Designing a minibinder against methylmalonyl-CoA epimerase

How does a small helical protein cover a surface where greasy side chains lie among histidines, backbone polar groups and charges of both signs? It has to bury hydrocarbon while compensating the polar groups it takes away from water. That was the problem posed by this site on methylmalonyl-CoA epimerase.

The target sequence: MIGQLNHIAIAVPNLEEAASVYRNILGAKVTDPVALPEHGVTTVFVELPNTKIELLEALGDDSPIAGFIERNPKGGMHHICLEVGDIMEARDKLIAEGAHFAGSDEPKNGAHNKLVLFMHPKDFCGTLIELEQV

The starting binder, 69 residues long: SESSSSGNISDQVFMALLMMLGAAESDEGFKEMEQELNEVFDEFDPIQKKIYKRYLKRLKKMREERKKQ

The two are predicted to dock like this:
């Protein structure tokens, strides 16, 4: 069972420029940049009343998102994260419906020390879906 | 789950897999993610292969340095 939209992640070519659009033109609250060298990105969150948007900039030429930005110099959607109450039940239901996973169908700890699964974009109109157990 | 035989790994899938590799806390979790990535390495395009090799090397160095505290 899908719960709340936890976040939307967007890879961007320039973090300050993207953050400025959200902050100054759209009037959103945007957090200060946080460098995450282990993940090869610098991030900010655009905080909304009901969810958050994560903006990701490449940190280093070996960043996981560097190739995507090279091929998509304007940036683009990385993934949508949906909360689930029981990730094993969600997994089993998705398998029964014939869904595919990005990687293993075994839940693993994600960046927030919670179990996650990534669904293959071919099942979701080219959108990478992350399920996160709350 | 069964993998598709029809093409390269998309950039979104590639980015997600590498971010999960970087998020691994235990050495066992890291090795498990590395094994999963190595099983699909031949599906990576040349840019993805280059990034994966460099990123994996950097992650291993960072994890080894943490153990030397």

The binder met the target mainly through its first and third helices. Each variant was made from the best design so far, which I'll call the baseline. Every structure and binding outcome here was predicted by computer, and none was measured in an experiment.

1. The short version for I47Y: likely worse binding. Ile47, in the binder's third helix, had rested against target Arg71, whereas tyrosine lay against Gly67. Perhaps the larger ring fitted this spot less well, although other contacts were gained. The starting design remained the baseline.

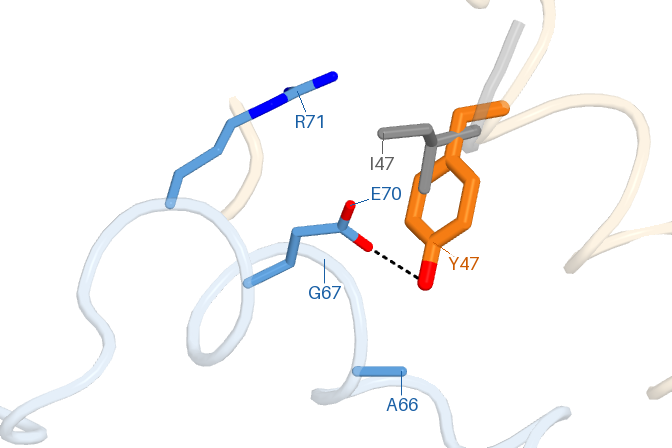
I47Y near target Gly67 and Arg71, with the old side chain in gray, the new one in orange and target residues in blue. Here and below, any dashes link polar atoms that lie close in one sampled model; the text goes by what most predictions agree on, which may be fewer bonds.

2. One would expect M19T+G22S to bind far more tightly than the baseline. In the first helix, Met19 had touched target Pro64, while the shorter threonine met Ala111. Binder Gly22 had only grazed target Glu38 and His39, but serine sat against His39 and hydrogen-bonded to it. Giving that histidine a polar partner plausibly helped, though neither mutation was tested alone. Both were carried forward.

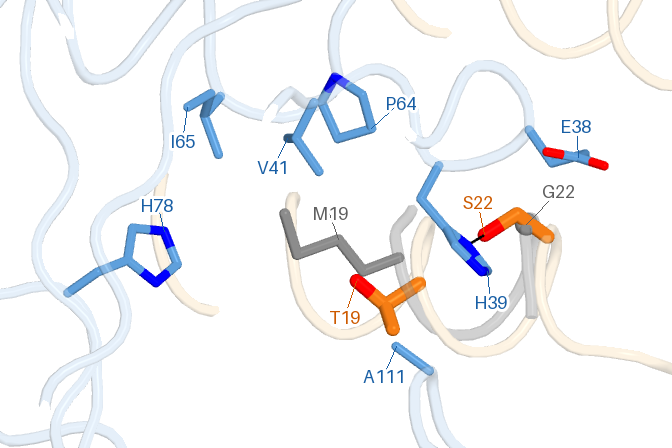
M19T+G22S with target His39, Pro64 and Ala111.

3. Introduced into the binder, Q12N+A16W+R54Y severely compromised the predicted affinity. Binder Gln12 had nestled against target Phe68, His78 and Leu128, Ala16 against target Phe118, and Arg54 had formed a salt bridge with target Asp61. The variant could not be placed reliably, so its contacts were unknown. Tryptophan in an alanine-sized space was one suspect, but shortening the glutamine or removing the charge could also have mattered.

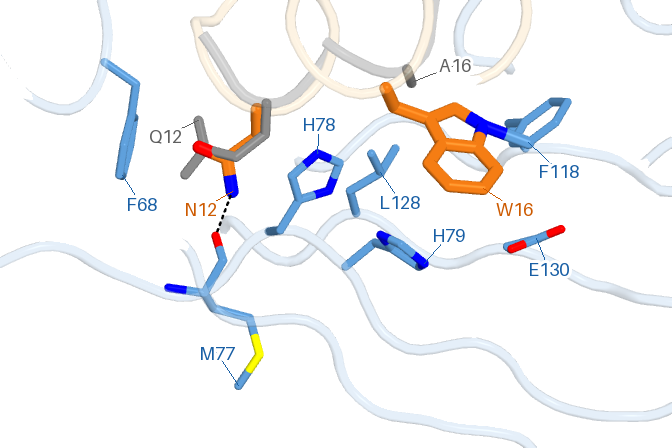
Q12N+A16W among target Phe68, His78, Phe118 and Leu128.

4. For M15H, the short version was likely better binding. Like methionine, histidine at this first-helix position contacted target Pro64, Ile65 and His78, and it added a hydrogen bond to His78. Elsewhere, binder Ala23 exchanged a backbone hydrogen bond to target Asn109 for simple packing. The gain may have come from the new bond or from the shape of a flat ring. His15 joined the baseline.

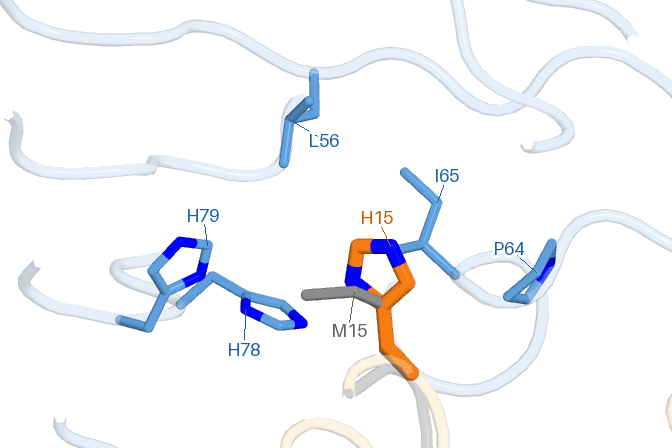
M15H beside target Pro64, Ile65 and His78.

5. The F14L variant was expected to bind more weakly than the baseline. Phe14, in the binder's first helix, had only brushed target Pro64, and leucine made no consistent contact. Binder Glu32 even gained a salt bridge with target Lys108, so the contacts did not explain the loss. Phe14 stayed.

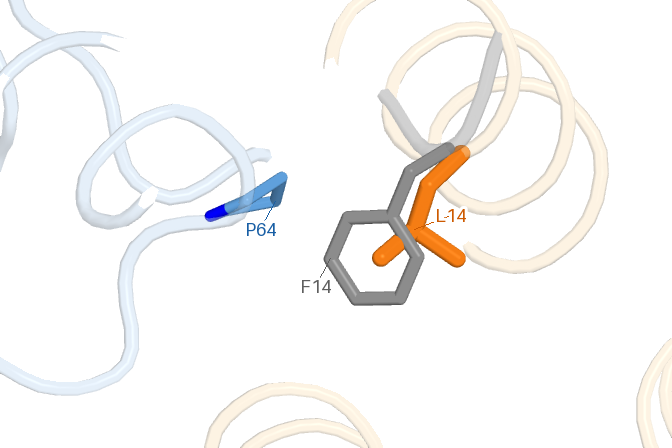
F14L near target Pro64.

6. Together, H15F+M20V+E25P improved the predicted affinity. Binder Phe15 kept target Ile65 and His78, exchanged Pro64 for His79, and gave up the hydrogen bond. Val20 touched target Lys108 and Phe118, as methionine had. In the following loop, Pro25 leaned on target Asn109, where glutamate had made a hydrogen bond. Binder Ala16 and Thr19 also picked up target Leu128 and Phe118, respectively. Better nonpolar packing may have outweighed the lost polar contacts, but I can't credit any one mutation. All three entered the baseline.

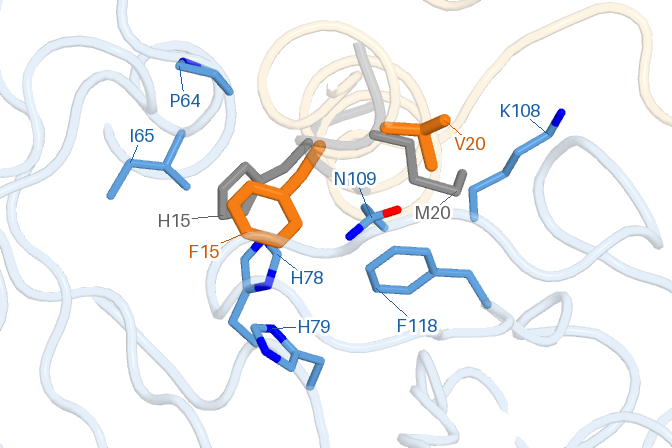
H15F+M20V with target Ile65, His78, His79, Lys108 and Phe118.

7. In short, A23S+Y55R likely left binding unchanged. Serine kept the contacts of binder Ala23 with target Asn109 and Gly110, adding hydrogen bonds to the backbone of Gly110 and Ala111. In the third helix, Tyr55 had touched target His39, Asp62 and Pro64 and bonded to the Glu38 backbone. Arginine lost His39 and Pro64, but added backbone bonds and a salt bridge to Asp62. The new polar contacts may merely have offset lost packing, and neither mutation was kept.

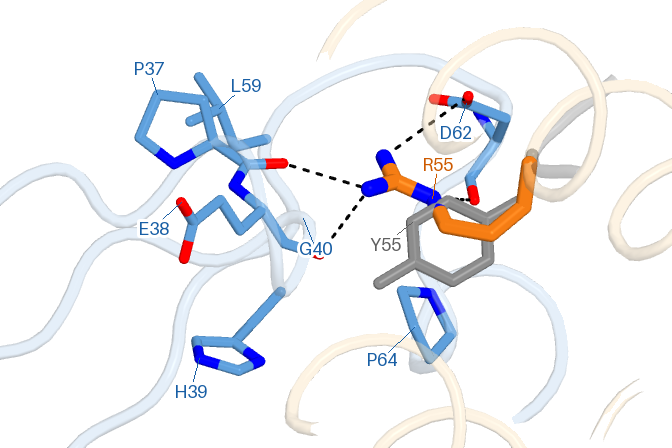
Y55R among target Glu38, His39, Asp62 and Pro64.

8. One would expect D11N+F15L+I51L to bind far more weakly than the baseline. Binder Asn11 offered target Arg71 a hydrogen bond in place of aspartate's salt bridge. Leu15 lost target His79 while gaining Pro64 and Phe68, and Leu51 hardly reached the target, where isoleucine had met Asp62 and Ala66. The whole binder shifted, pulling its Gln12 away from its former partners, so the blame could not be assigned to one mutation.

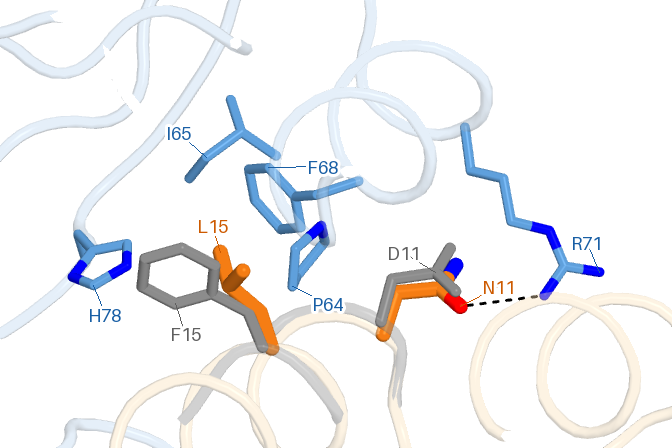
F15L+D11N near target Phe68, Arg71 and His78, with the old binder laid onto the new pose.

9. With Q12E+S22A+R58K, the modelled affinity was conserved. Binder Glu12 kept glutamine's contacts with target Phe68, His78 and Leu128. Ala22 still touched target His39, without the hydrogen bond, and Lys58 kept the salt bridge to target Asp62 while losing a bond to the Pro37 backbone. This suggested that neither hydrogen bond was essential, a reason for caution about crediting serine's hydroxyl earlier. The baseline stood.

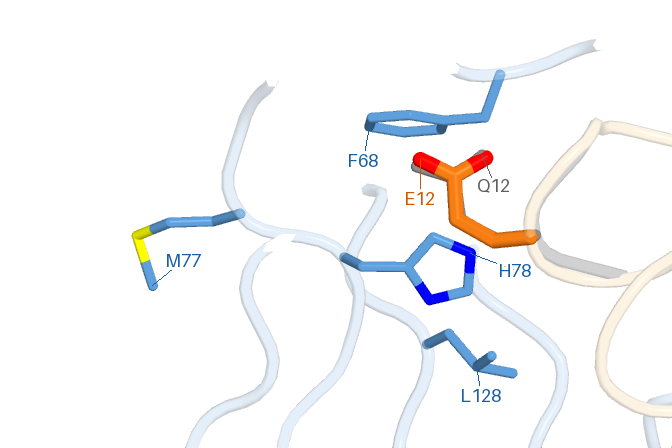
Q12E beside target Phe68, His78 and Leu128.

10. The short version for A23S alone: likely no change. Serine again bonded to the backbone of target Gly110 and Ala111, but lost alanine's contact with Asn109, and binder Thr19 let go of target Gly110. A hydroxyl must shed water to make such bonds, which may have cancelled their benefit. Ala23 was retained.

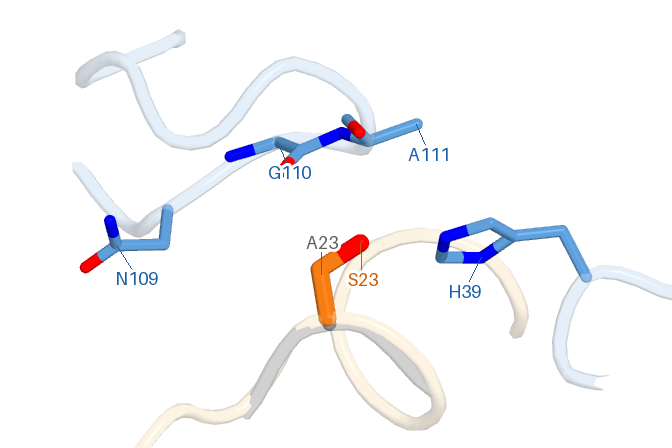
A23S next to target Asn109, Gly110 and Ala111.

11. Compared with the baseline, D11Q+F15W+A23Y was expected to bind much more weakly. Binder Gln11 lost the salt bridge to target Arg71. Trp15 kept phenylalanine's partners and also reached target Pro64, Phe118 and Leu128, while Tyr23 hydrogen-bonded to target His39. Yet binder Val13, Ala16 and Thr19 all lost contacts. The bulky rings may have kept the helix from settling, though the missing charge was another candidate.

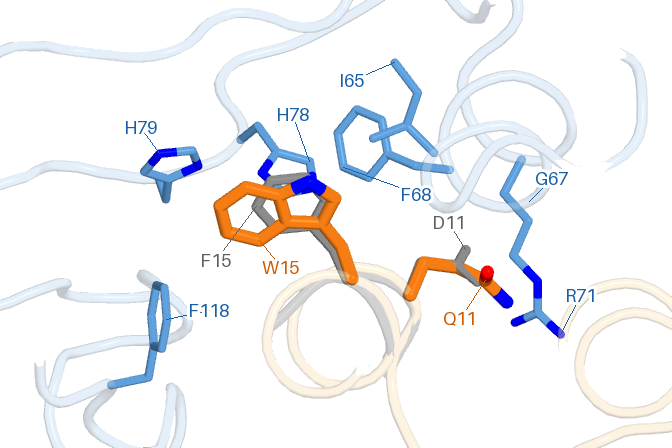
F15W+D11Q with target Phe68, Arg71, His78 and Phe118.

12. Introduced on its own, F15D sharply reduced the predicted affinity. Phenylalanine had lain against target Ile65, His78 and His79; with aspartate, no dependable binding arrangement emerged. Here the position was isolated. A short, charged side chain presumably could neither fill the ring's space nor tolerate being shielded from water.

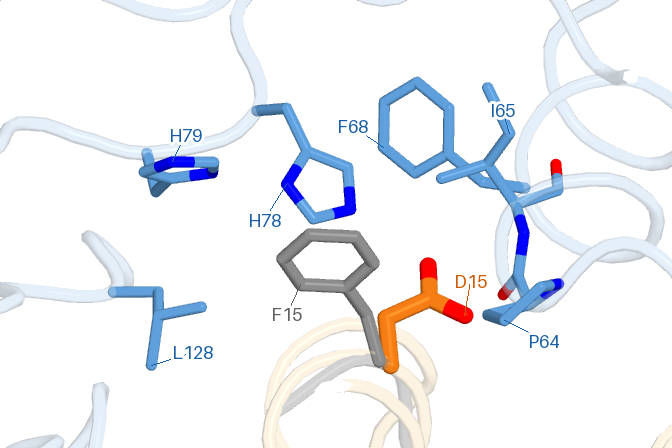
F15D near target Ile65, His78 and His79, with the variant laid onto the earlier design's pose.

13. In brief, V13M+V20W+Q48Y likely made binding far worse. Binder Met13 kept target Ala102 but lost valine's contacts with His120 and Pro121. Trp20 spread beyond target Lys108 and Phe118 to neighbours including Val116 and Leu117. In the third helix, Gln48 had scarcely met the target, whereas tyrosine touched its Gly67 and bonded to its Phe68 backbone. All three side chains grew, so the added contacts may have reflected crowding.

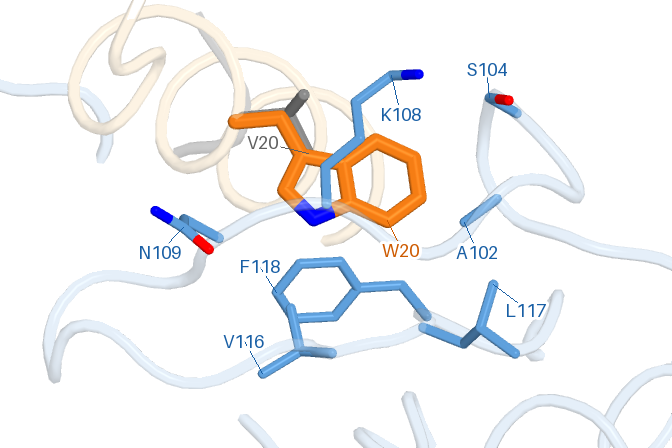
V20W among target Lys108, Val116, Leu117 and Phe118.

14. One would expect A23S+R58K to bind about as tightly as the baseline. Binder Ser23 once more bonded to the backbone of target Gly110 and Ala111. Lys58 lost arginine's bond to target Pro37 but preserved the salt bridge with Asp62, suggesting that either positive side chain could serve. Neither mutation was adopted.

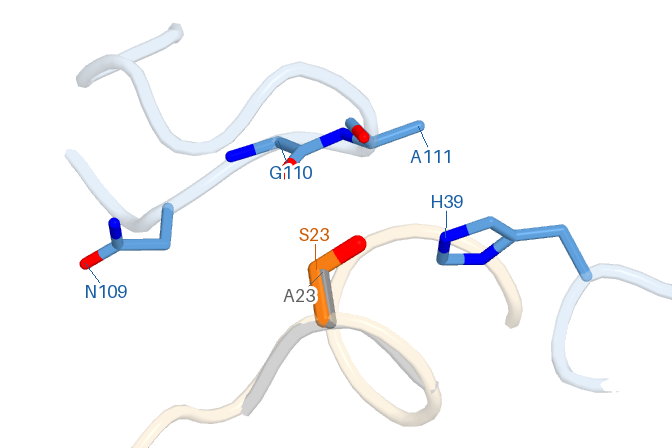
A23S with target His39, Gly110 and Ala111.

15. The pair S22A+Y55R left the computed affinity about where it was. Binder Ala22 stayed against target His39 without serine's hydrogen bond. Arg55 again traded tyrosine's packing against target His39 and Pro64 for backbone bonds and a salt bridge to Asp62. As it bonded to target Pro37, binder Arg58 lost its own bond there, so part of the gain looked like a handover. The baseline was unchanged.

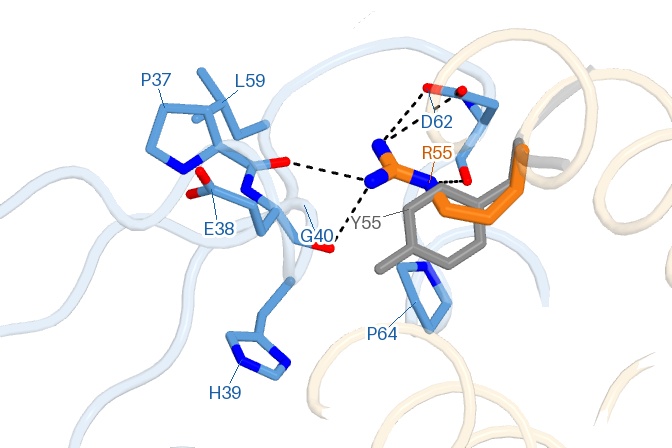
Y55R beside target Pro37, Glu38 and Asp62.

16. The short version for V13F+P25G+R58E: likely worse binding. Binder Phe13 kept valine's partners and added target Phe101, but Gly25 lost proline's contact with target Asn109, and binder Val20 left target Phe118. Glu58 gave up both the bond to target Pro37 and the salt bridge with Asp62. Charge repulsion and a floppier loop were plausible causes, though this variant could not separate them. It was set aside.

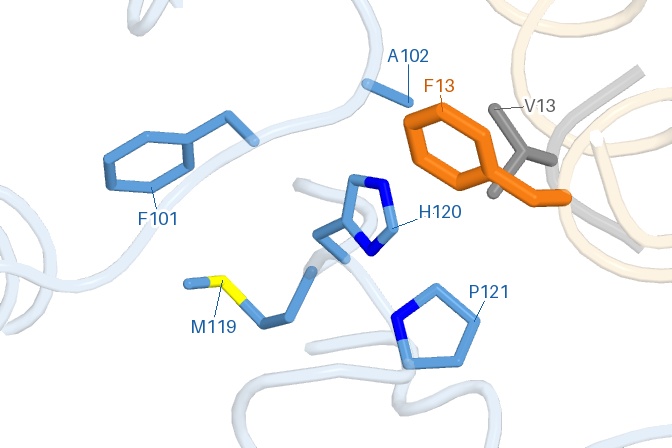
V13F near target Phe101, Ala102, His120 and Pro121.

The best design overall was therefore the sixth variant, which carried M15F+M19T+M20V+G22S+E25P relative to the start. It had a confidently modelled interface and was predicted to bind far better than the starting binder.

Its sequence: SESSSSGNISDQVFFALLTVLSAAPSDEGFKEMEQELNEVFDEFDPIQKKIYKRYLKRLKKMREERKKQ

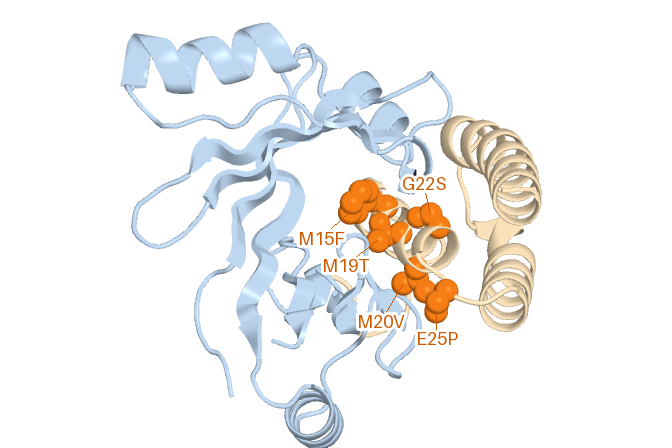
The final complex, with the target in pale blue, the binder in pale orange and side chains that differ from the start as orange spheres.

So what did this target want? The predictions favored a closely fitted first helix with a medium-sized ring at binder position 15, facing target Ile65, His78 and His79. Histidine beat methionine there, and phenylalanine belonged to the best combination. Around it, they favored compact side chains: Val13 against target His120 and Pro121, Ala16, Thr19 and Val20 around target Phe118, serine or alanine at binder positions 22 and 23, and Pro25 against target Asn109.

The favored designs also paired charges, with binder Asp11 facing target Arg71, Arg54 facing target Asp61, and arginine or lysine at 58 facing target Asp62. They kept the binder's Phe14, Ile47 and Ile51, while its position 55 accepted tyrosine or arginine. The predictions argued most clearly against aspartate at binder position 15. Less directly, since those mutations came in groups, they argued against bulky rings at 16, 20 or 23, leucine or tryptophan at 15, and breaking those charge pairs. Extra hydrogen bonds to the target's backbone brought no predicted gain by themselves.